The target is a methylated-DNA--protein-cysteine methyltransferase from the Parcubacteria group, or possibly one domain of it. Enzymes of this family repair DNA by moving an alkyl group from a damaged base onto one of their own cysteines. The site spans a helix near the start of the chain, a later helix and the loop that follows it.

Target sequence: MSRRLQTPEHAFASAVTEVVRSLSRGETVSYAEVARRAGYSGAARAVGSLMRKNHDPSVPCHRVIRSDGRCGEYNGGGEQKKAERLEQEGIALGMRIVAGQKTWYIKQSIV

The binder is an antibody Fv, with residues numbered sequentially along each chain rather than by an antibody scheme.

Starting design: VH: EVQLQQSGPVLVKPGASVKISCKASGYTFTIYPMHWVRQSNGKSLEWIGRIFPLRGRTSYKHNFKDKASLTVDKSSSTAYMELHSLTSEDSAVYYCARADFEYWGQGTTLTVSS VL: QAVVTQESALTTSPGETVTLTCRSSTGALADFQFPNWVQEKPDHLFTGLIAGTSERLPGVPARFSGSLIGDKAALTITGAQTEDEAIYFCALQDFLTTVFGGGTKLTVL

Modelled complex:
Amino acid sequence: MSRRLQTPEHAFASAVTEVVRSLSRGETVSYAEVARRAGYSGAARAVGSLMRKNHDPSVPCHRVIRSDGRCGEYNGGGEQKKAERLEQEGIALGMRIVAGQKTWYIKQSIV
Amino acid sequence: EVQLQQSGPVLVKPGASVKISCKASGYTFTIYPMHWVRQSNGKSLEWIGRIFPLRGRTSYKHNFKDKASLTVDKSSSTAYMELHSLTSEDSAVYYCARADFEYWGQGTTLTVSS
Amino acid sequence: QAVVTQESALTTSPGETVTLTCRSSTGALADFQFPNWVQEKPDHLFTGLIAGTSERLPGVPARFSGSLIGDKAALTITGAQTEDEAIYFCALQDFLTTVFGGGTKLTVL
Repeated sequence: MSRRLQTPEHAFASAVTEVVRSLSRGETVSYAEVARRAGYSGAARAVGSLMRKNHDPSVPCHRVIRSDGRCGEYNGGGEQKKAERLEQEGIALGMRIVAGQKTWYIKQSIV
Repeated sequence: EVQLQQSGPVLVKPGASVKISCKASGYTFTIYPMHWVRQSNGKSLEWIGRIFPLRGRTSYKHNFKDKASLTVDKSSSTAYMELHSLTSEDSAVYYCARADFEYWGQGTTLTVSS
Repeated sequence: QAVVTQESALTTSPGETVTLTCRSSTGALADFQFPNWVQEKPDHLFTGLIAGTSERLPGVPARFSGSLIGDKAALTITGAQTEDEAIYFCALQDFLTTVFGGGTKLTVL
């Protein structure tokens, strides 16, 4: 591992990425819980921003969802694609139409 | 219930090293960072560093980089802090604390006396 | 390295609202600086209260709230109780380190 001086932003990204990589197939956690595990409680919005910019396929960002159970945005093809990936991993989902837009929710407790 | 149980008080001479333990129970040890903090006699808290147990990654306050070494034993859910080259100025109560400082160990008193 | 400054002591009465503040020597809190509030009761009993700007930790009474006021992090106790007499520490976290303030001794008379 490099011994280069880290910026605060790089340290945040590294910590969040490590947490998300530790998530197994069939596991979901909220953006807030990722922030907490990464040691950056209160940074849920920043976790979301980082996940939206993620292009590394080894980081399973589709497993990170909103605390209210909604799947949320996904860089890999939008909320519907995220829901499809979660369903393939065995997560039970429901769909609602809110203001004319399809939204997807997991049917189990959020961590 | 979440518990952080620390090792007992330590009396050592200047120049020694000591290793303080913090055994966690009541949660999955590897998912949250563990902080180490000391409280000098008279109130002040100093953050020493933190360790992420899953892969052993550490961060230290600059002035503790050469003083403290943080490790974990995942099989026993125990975090360790080794303190090196002790002087009387290192005498304090040392605490482990989880993640958001929500749960604290009971403290380990370190006395460095000639 | 930043210095975190808190009031050294405050006095309030049961039922009153009191606000404790926490300021960094570097000025306004940056987007990635997160305050934490910790309570120390007698016999070194430490308990976390607030994570980040306003996230109340599990089990913390609703009378405790966190906010930002100008350049400062703030802990507000709405309707203080005698058991709230304690020392309150602010910790400012960034992505590399954490710095604790000197603590505020709150007296409830």

Every structure and change in binding described here is a computational prediction, not an experimental observation. Each trial edits the parent sequence, the best design so far, and is compared with it. Edits carry forward only when they improve on it.

We begin with heavy-chain R50V + light-chain F34E. Arg50, in CDR-H2, grazes the target's Gly39 and Tyr40, while Phe34, in CDR-L1, rests against its Gly42 and Ala43. The variant is expected to be a weaker binder, and the model cannot place it reliably. A carboxylate may be a poor partner for a small, uncharged patch, but the lost arginine could equally be responsible.

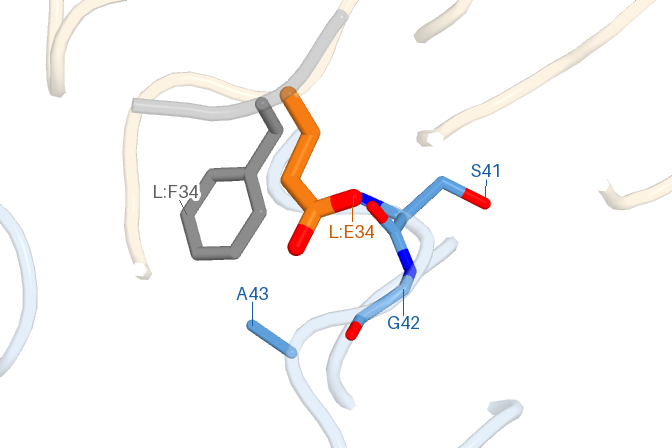
Light-chain F34E near the target's Ser41, Gly42 and Ala43, with the old side chain in gray, the new one in orange and target residues in blue. Only one of the repeated predictions is pictured each time, with dashes for its possible hydrogen bonds; the discussion ignores those that don't recur across predictions.

Light-chain G52E changes a CDR-L2 glycine that only brushes the target's Ser41 and Gly42. This design is expected to be a much weaker binder, and no dependable structure emerges. Glycine has no side chain, so one reading is that the target's loop leaves no room for one here.

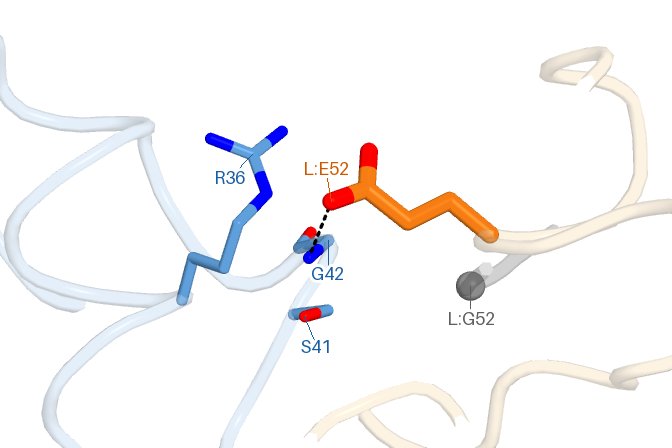
Light-chain G52E with the target's Arg36, Ser41 and Gly42.

Heavy-chain I31T + Y32F alters CDR-H1. Ile31 leans on the target's Arg37, and Tyr32 lies against Glu33, Arg36 and Arg37, hydrogen bonding to the first two. Predicted binding is about the same. Thr31 and Phe32 keep the packing against the arginines, but the hydrogen bonds disappear with the tyrosine's hydroxyl, and heavy-chain Arg55 and Asp100 lose salt bridges. The edits could be individually neutral or could offset each other.

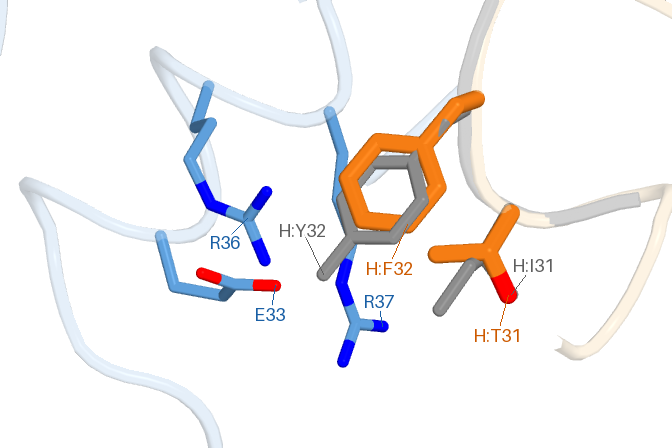
Heavy-chain I31T + Y32F beside the target's Glu33, Arg36 and Arg37.

Next comes heavy-chain D100N + light-chain F34L. Asp100, in CDR-H3, forms a salt bridge with the target's Arg36 and a hydrogen bond with Ser41, while Phe34 covers Gly42 and Ala43. The result is expected to bind about as well as the parent sequence. Asn100 gives up the salt bridge, keeps the Ser41 bond and adds hydrogen bonds to the backbone of Arg36, Tyr40 and Ser41. Unlike a carboxylate, its amide can donate hydrogen bonds as well as accept them. Leu34 now touches the target's Tyr40 instead, and gains and losses may balance.

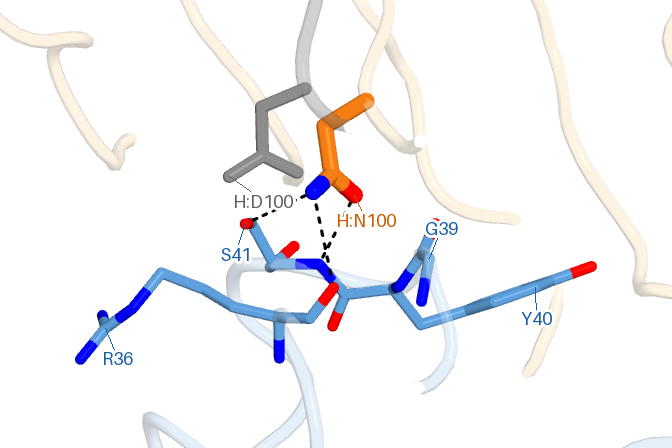
Heavy-chain D100N among the target's Arg36, Gly39, Tyr40 and Ser41.

In heavy-chain L54R + F101Y, the CDR-H2 leucine hardly reaches the target's Ser22, and the CDR-H3 phenylalanine makes no consistent contact. The pair is expected to give a stronger binder and becomes the parent sequence. Arg54 settles against Ser22, where a long, polar side chain plausibly suits the exposed helix. Tyr101 still makes no consistent contact, though an indirect contribution cannot be excluded.

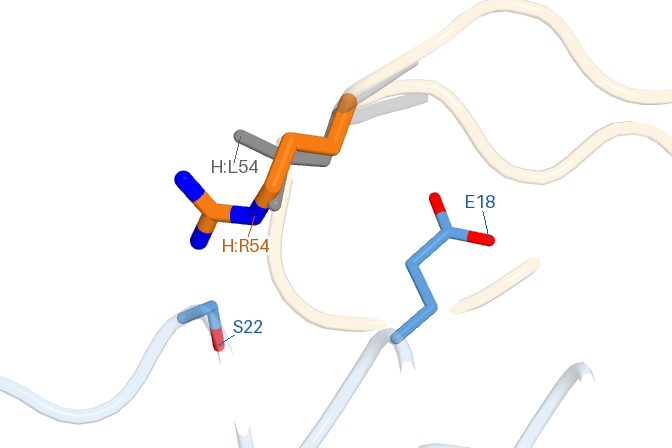
Heavy-chain L54R near the target's Glu18 and Ser22.

Heavy-chain I31W + light-chain F95L changes the isoleucine against the target's Arg37 and a CDR-L3 phenylalanine nestled among its Pro8, Phe12 and Tyr40, with a backbone hydrogen bond to Tyr40. No real change in binding is predicted. Trp31 still meets Arg37, while Leu95 preserves the old contacts and also reaches the target's Ala11. This hydrophobic patch apparently does not require an aromatic partner.

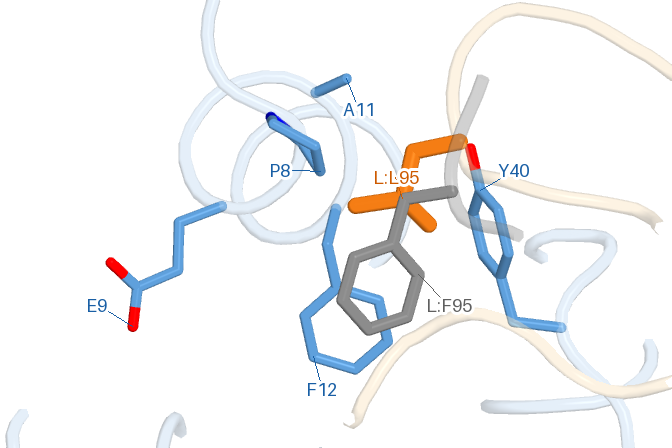
Light-chain F95L with the target's Pro8, Glu9, Ala11, Phe12 and Tyr40.

The same two residues, with the same starting contacts, are edited in heavy-chain I31Y + light-chain F95W. This variant is expected to be neither a stronger nor a weaker binder. Tyr31 stays on the target's Arg37, while Trp95 leaves Phe12 and Tyr40 and lies along Gln6, Thr7 and Pro8. The larger ring may fit the original spot poorly but find comparable surface nearby.

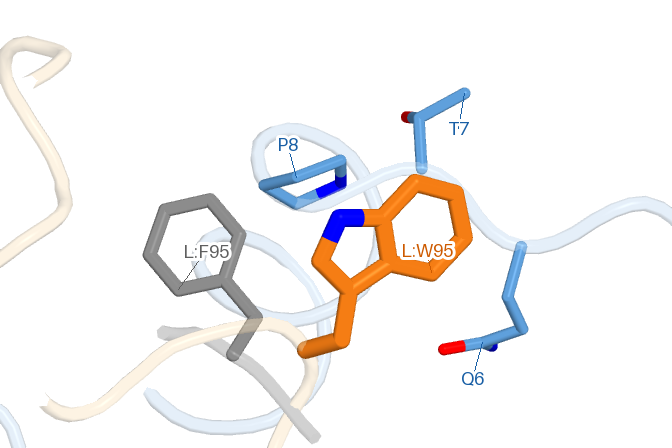
Light-chain F95W by the target's Gln6, Thr7 and Pro8, with the old binder laid onto the new pose.

Heavy-chain R50Y replaces an arginine that, in the current parent sequence, hydrogen bonds to the target's Tyr40. A much weaker binder is expected, with no trustworthy placement on the target. Since valine here was also part of a losing design, arginine's flexible reach and hydrogen-bonding tip may be hard to replace.

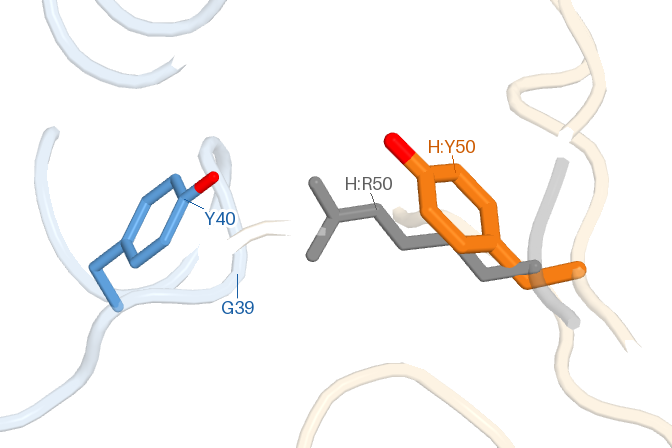
Heavy-chain R50Y next to the target's Gly39 and Tyr40.

Heavy-chain D100P returns to the aspartate that pairs with the target's Arg36 and hydrogen bonds to Ser41. The proline version is expected to be a weaker binder. Pro100 merely rests against Ser41, and heavy-chain Glu102 also loses its salt bridge to Arg36. Proline offers no hydrogen bonds to replace the lost ones, as asparagine did, and it may also constrain this short loop.

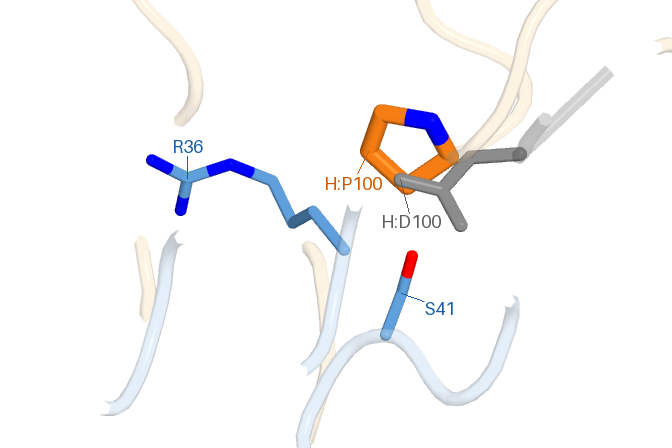
Heavy-chain D100P with the target's Arg36 and Ser41.

Heavy-chain R55S + D100N edits that aspartate again, along with a CDR-H2 arginine lying against the target's Glu18. This combination is expected to be a stronger binder, and both edits carry forward. Ser55 hydrogen bonds to Glu18, and heavy-chain Phe52 gains contact with Ala15 and Glu18. Asn100 again bonds to Ser41 and to the backbone of Arg36, Tyr40 and Ser41. Heavy-chain Arg98 also no longer sits near the target's like-charged Arg36, although Glu102 loses its salt bridge there. Compact polar side chains may allow a closer fit, but neither edit is tested alone.

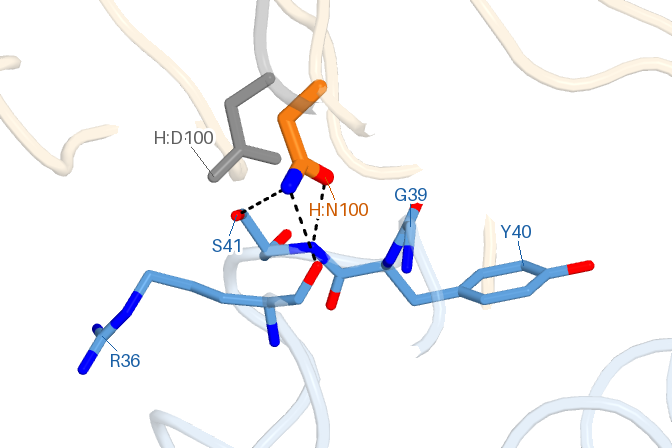
Heavy-chain D100N alongside the target's Arg36, Gly39, Tyr40 and Ser41.

With heavy-chain R57E + light-chain G52H, the residues replaced are a CDR-H2 arginine salt-bridged to the target's Glu18 and the glycine skimming Ser41 and Gly42. The design is expected to be a far weaker binder, and its position on the target is unresolved. Glu57 would face a like charge, and His52 could crowd the target's loop. Either might be enough.

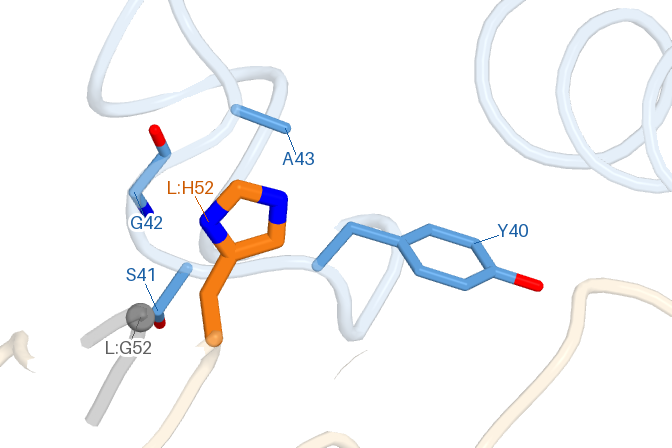
Light-chain G52H near the target's Tyr40, Ser41, Gly42 and Ala43.

Light-chain F34Y + G52Q changes the ring on the target's Gly42 and Ala43 together with that same glycine beside Ser41 and Gly42. Here a much weaker binder is expected, and the model settles on no convincing arrangement. Acidic, aromatic and neutral polar replacements for Gly52 have now all accompanied large losses, which suggests a need for glycine's small size or backbone freedom. The tyrosine's own effect cannot be read from this trial.

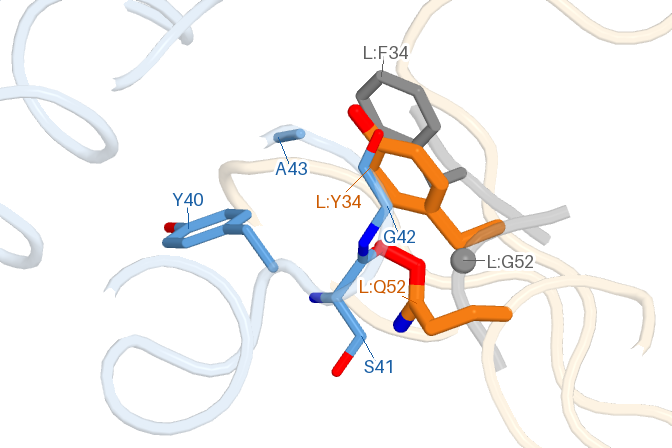
Light-chain F34Y + G52Q beside the target's Tyr40, Ser41, Gly42 and Ala43.

Heavy-chain I31T, now alone, replaces the isoleucine leaning on the target's Arg37. It is expected to make a stronger binder and joins the parent sequence. Thr31 touches the same arginine, so the contacts do not explain the gain, though a small polar group may suit this charged surface. The earlier neutral result with I31T included Y32F and came from a different parent sequence.

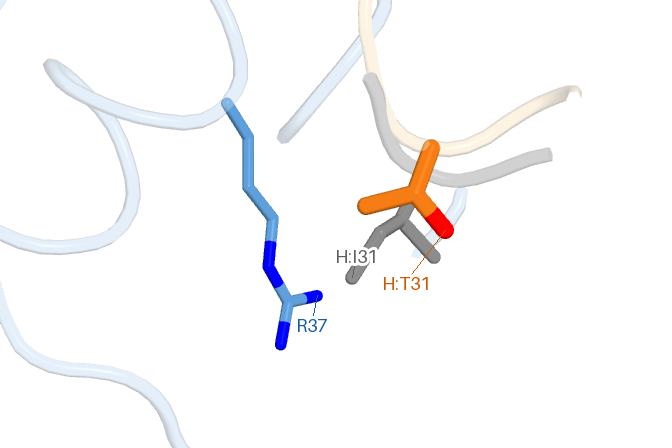
Heavy-chain I31T against the target's Arg37.

Heavy-chain P33G + light-chain L96R edits a CDR-H1 proline resting on the target's Ala38 and a CDR-L3 leucine just within reach of Ala11. The outcome is expected to be a weaker binder. Gly33 only grazes the target's Arg37, Arg96 makes little contact, and light-chain Phe95 slips off Phe12 and Tyr40. Losing proline may loosen CDR-H1, or the new charge may disturb the hydrophobic packing next door.

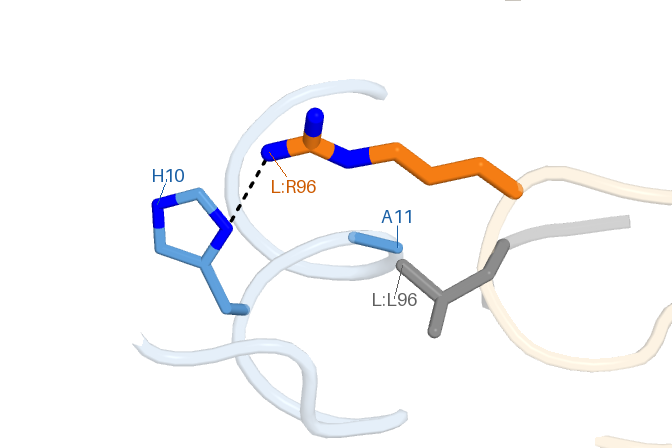
Light-chain L96R near the target's His10 and Ala11, with the old binder laid onto the new pose.

Heavy-chain F52R + light-chain F34Y swaps two phenylalanines, the first on the target's Ala15 and Glu18, the second on Ser41, Gly42 and Ala43. Together they are expected to yield a stronger binder, which becomes the parent sequence. Arg52 keeps the Ala15 contact and adds hydrogen bonds to the target's Tyr40 and the backbone of Ala38, something phenylalanine's side chain cannot do. Tyr34 still covers Gly42 and Ala43. The new bonds are a plausible cause, although the credit cannot be divided. Tyr34's presence here also points to G52Q as the likely problem in their earlier pairing.

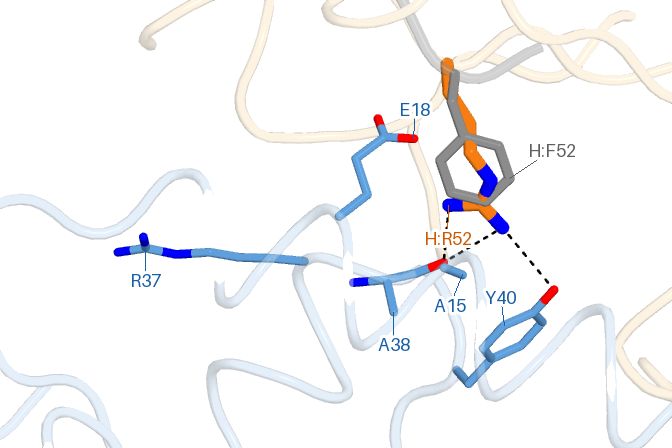
Heavy-chain F52R among the target's Ala15, Glu18, Arg37, Ala38 and Tyr40.

Light-chain D31E + F32S alters CDR-L1, where Asp31 has no lasting contact and Phe32 touches the target's Pro8. Predicted binding is essentially unchanged. Neither new residue holds on to the target, while light-chain Gln93 picks up contact with Tyr40. The ring's contact with Pro8 appears to be dispensable.

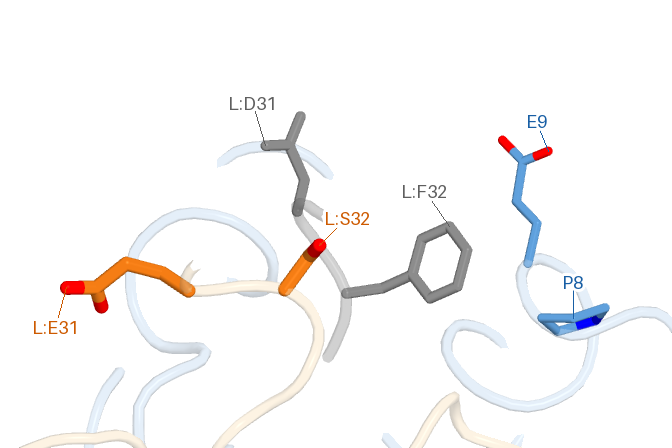
Light-chain D31E + F32S near the target's Pro8 and Glu9.

In light-chain L29V + D94L, Leu29 of CDR-L1 makes no regular contact, and Asp94 of CDR-L3 scarcely meets the target's Pro8. This variant is expected to be a far weaker binder. Neither replacement engages the target, yet heavy-chain Pro33 loses its contact with Ala38, Arg52 its hydrogen bond to Tyr40, and Asn100 a hydrogen bond to Ser41. The original residues may support the light-chain loops, so that changing them shifts the whole interface.

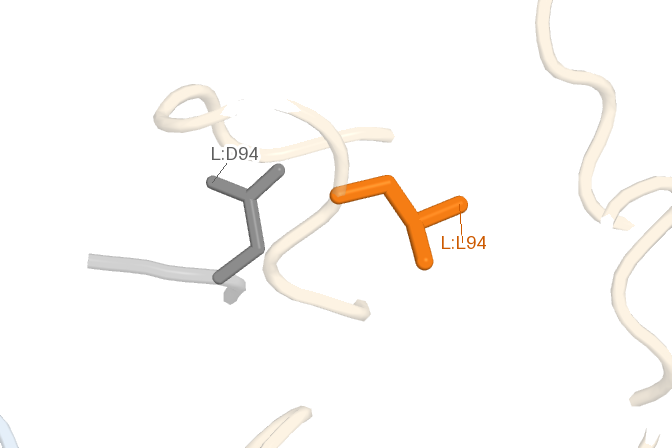
Light-chain D94L, with the old binder laid onto the new pose and no target residue close enough to draw.

The best design overall carries heavy-chain I31T + F52R + L54R + R55S + D100N + F101Y and light-chain F34Y. It is expected to be a much stronger binder than the starting design, and its interface is modelled with confidence.

Final design: VH: EVQLQQSGPVLVKPGASVKISCKASGYTFTTYPMHWVRQSNGKSLEWIGRIRPRSGRTSYKHNFKDKASLTVDKSSSTAYMELHSLTSEDSAVYYCARANYEYWGQGTTLTVSS VL: QAVVTQESALTTSPGETVTLTCRSSTGALADFQYPNWVQEKPDHLFTGLIAGTSERLPGVPARFSGSLIGDKAALTITGAQTEDEAIYFCALQDFLTTVFGGGTKLTVL

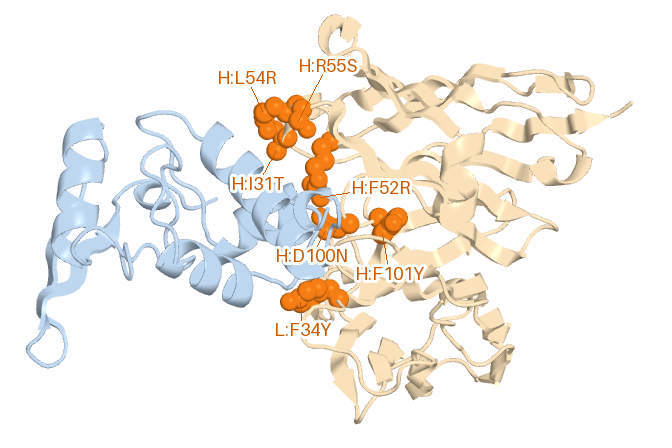
The whole final complex, with the target in pale blue, the binder in pale orange and side chains that differ from the start as orange spheres.

The predictions favor a binder that supplies hydrogen bonds to the target's stretch from Arg36 to Ser41, especially its backbone. Heavy-chain Asn100 and Arg52 do this, helped by light-chain Gln93, while light-chain Glu55 pairs with Arg36. On the later helix, the favored heavy-chain residues are a small polar Thr31 at Arg37, Tyr32 at Glu33 and Pro33 at Ala38. On the first helix, they are Ser55 at Glu18 and Arg54 at Ser22. The target's Pro8, Phe12 and Tyr40 suit a hydrophobic residue such as phenylalanine or leucine at light-chain 95, and its Gly42 and Ala43 suit an aromatic ring at light-chain 34.

The predictions argue against any added side chain at light-chain Gly52, against replacing heavy-chain Arg50, and against proline at heavy-chain 100. On the less direct evidence of paired edits, they also favor avoiding acids at heavy-chain 57 and light-chain 34, keeping light-chain 96 hydrophobic, and leaving light-chain Leu29 and Asp94 in place, however little of the target they touch.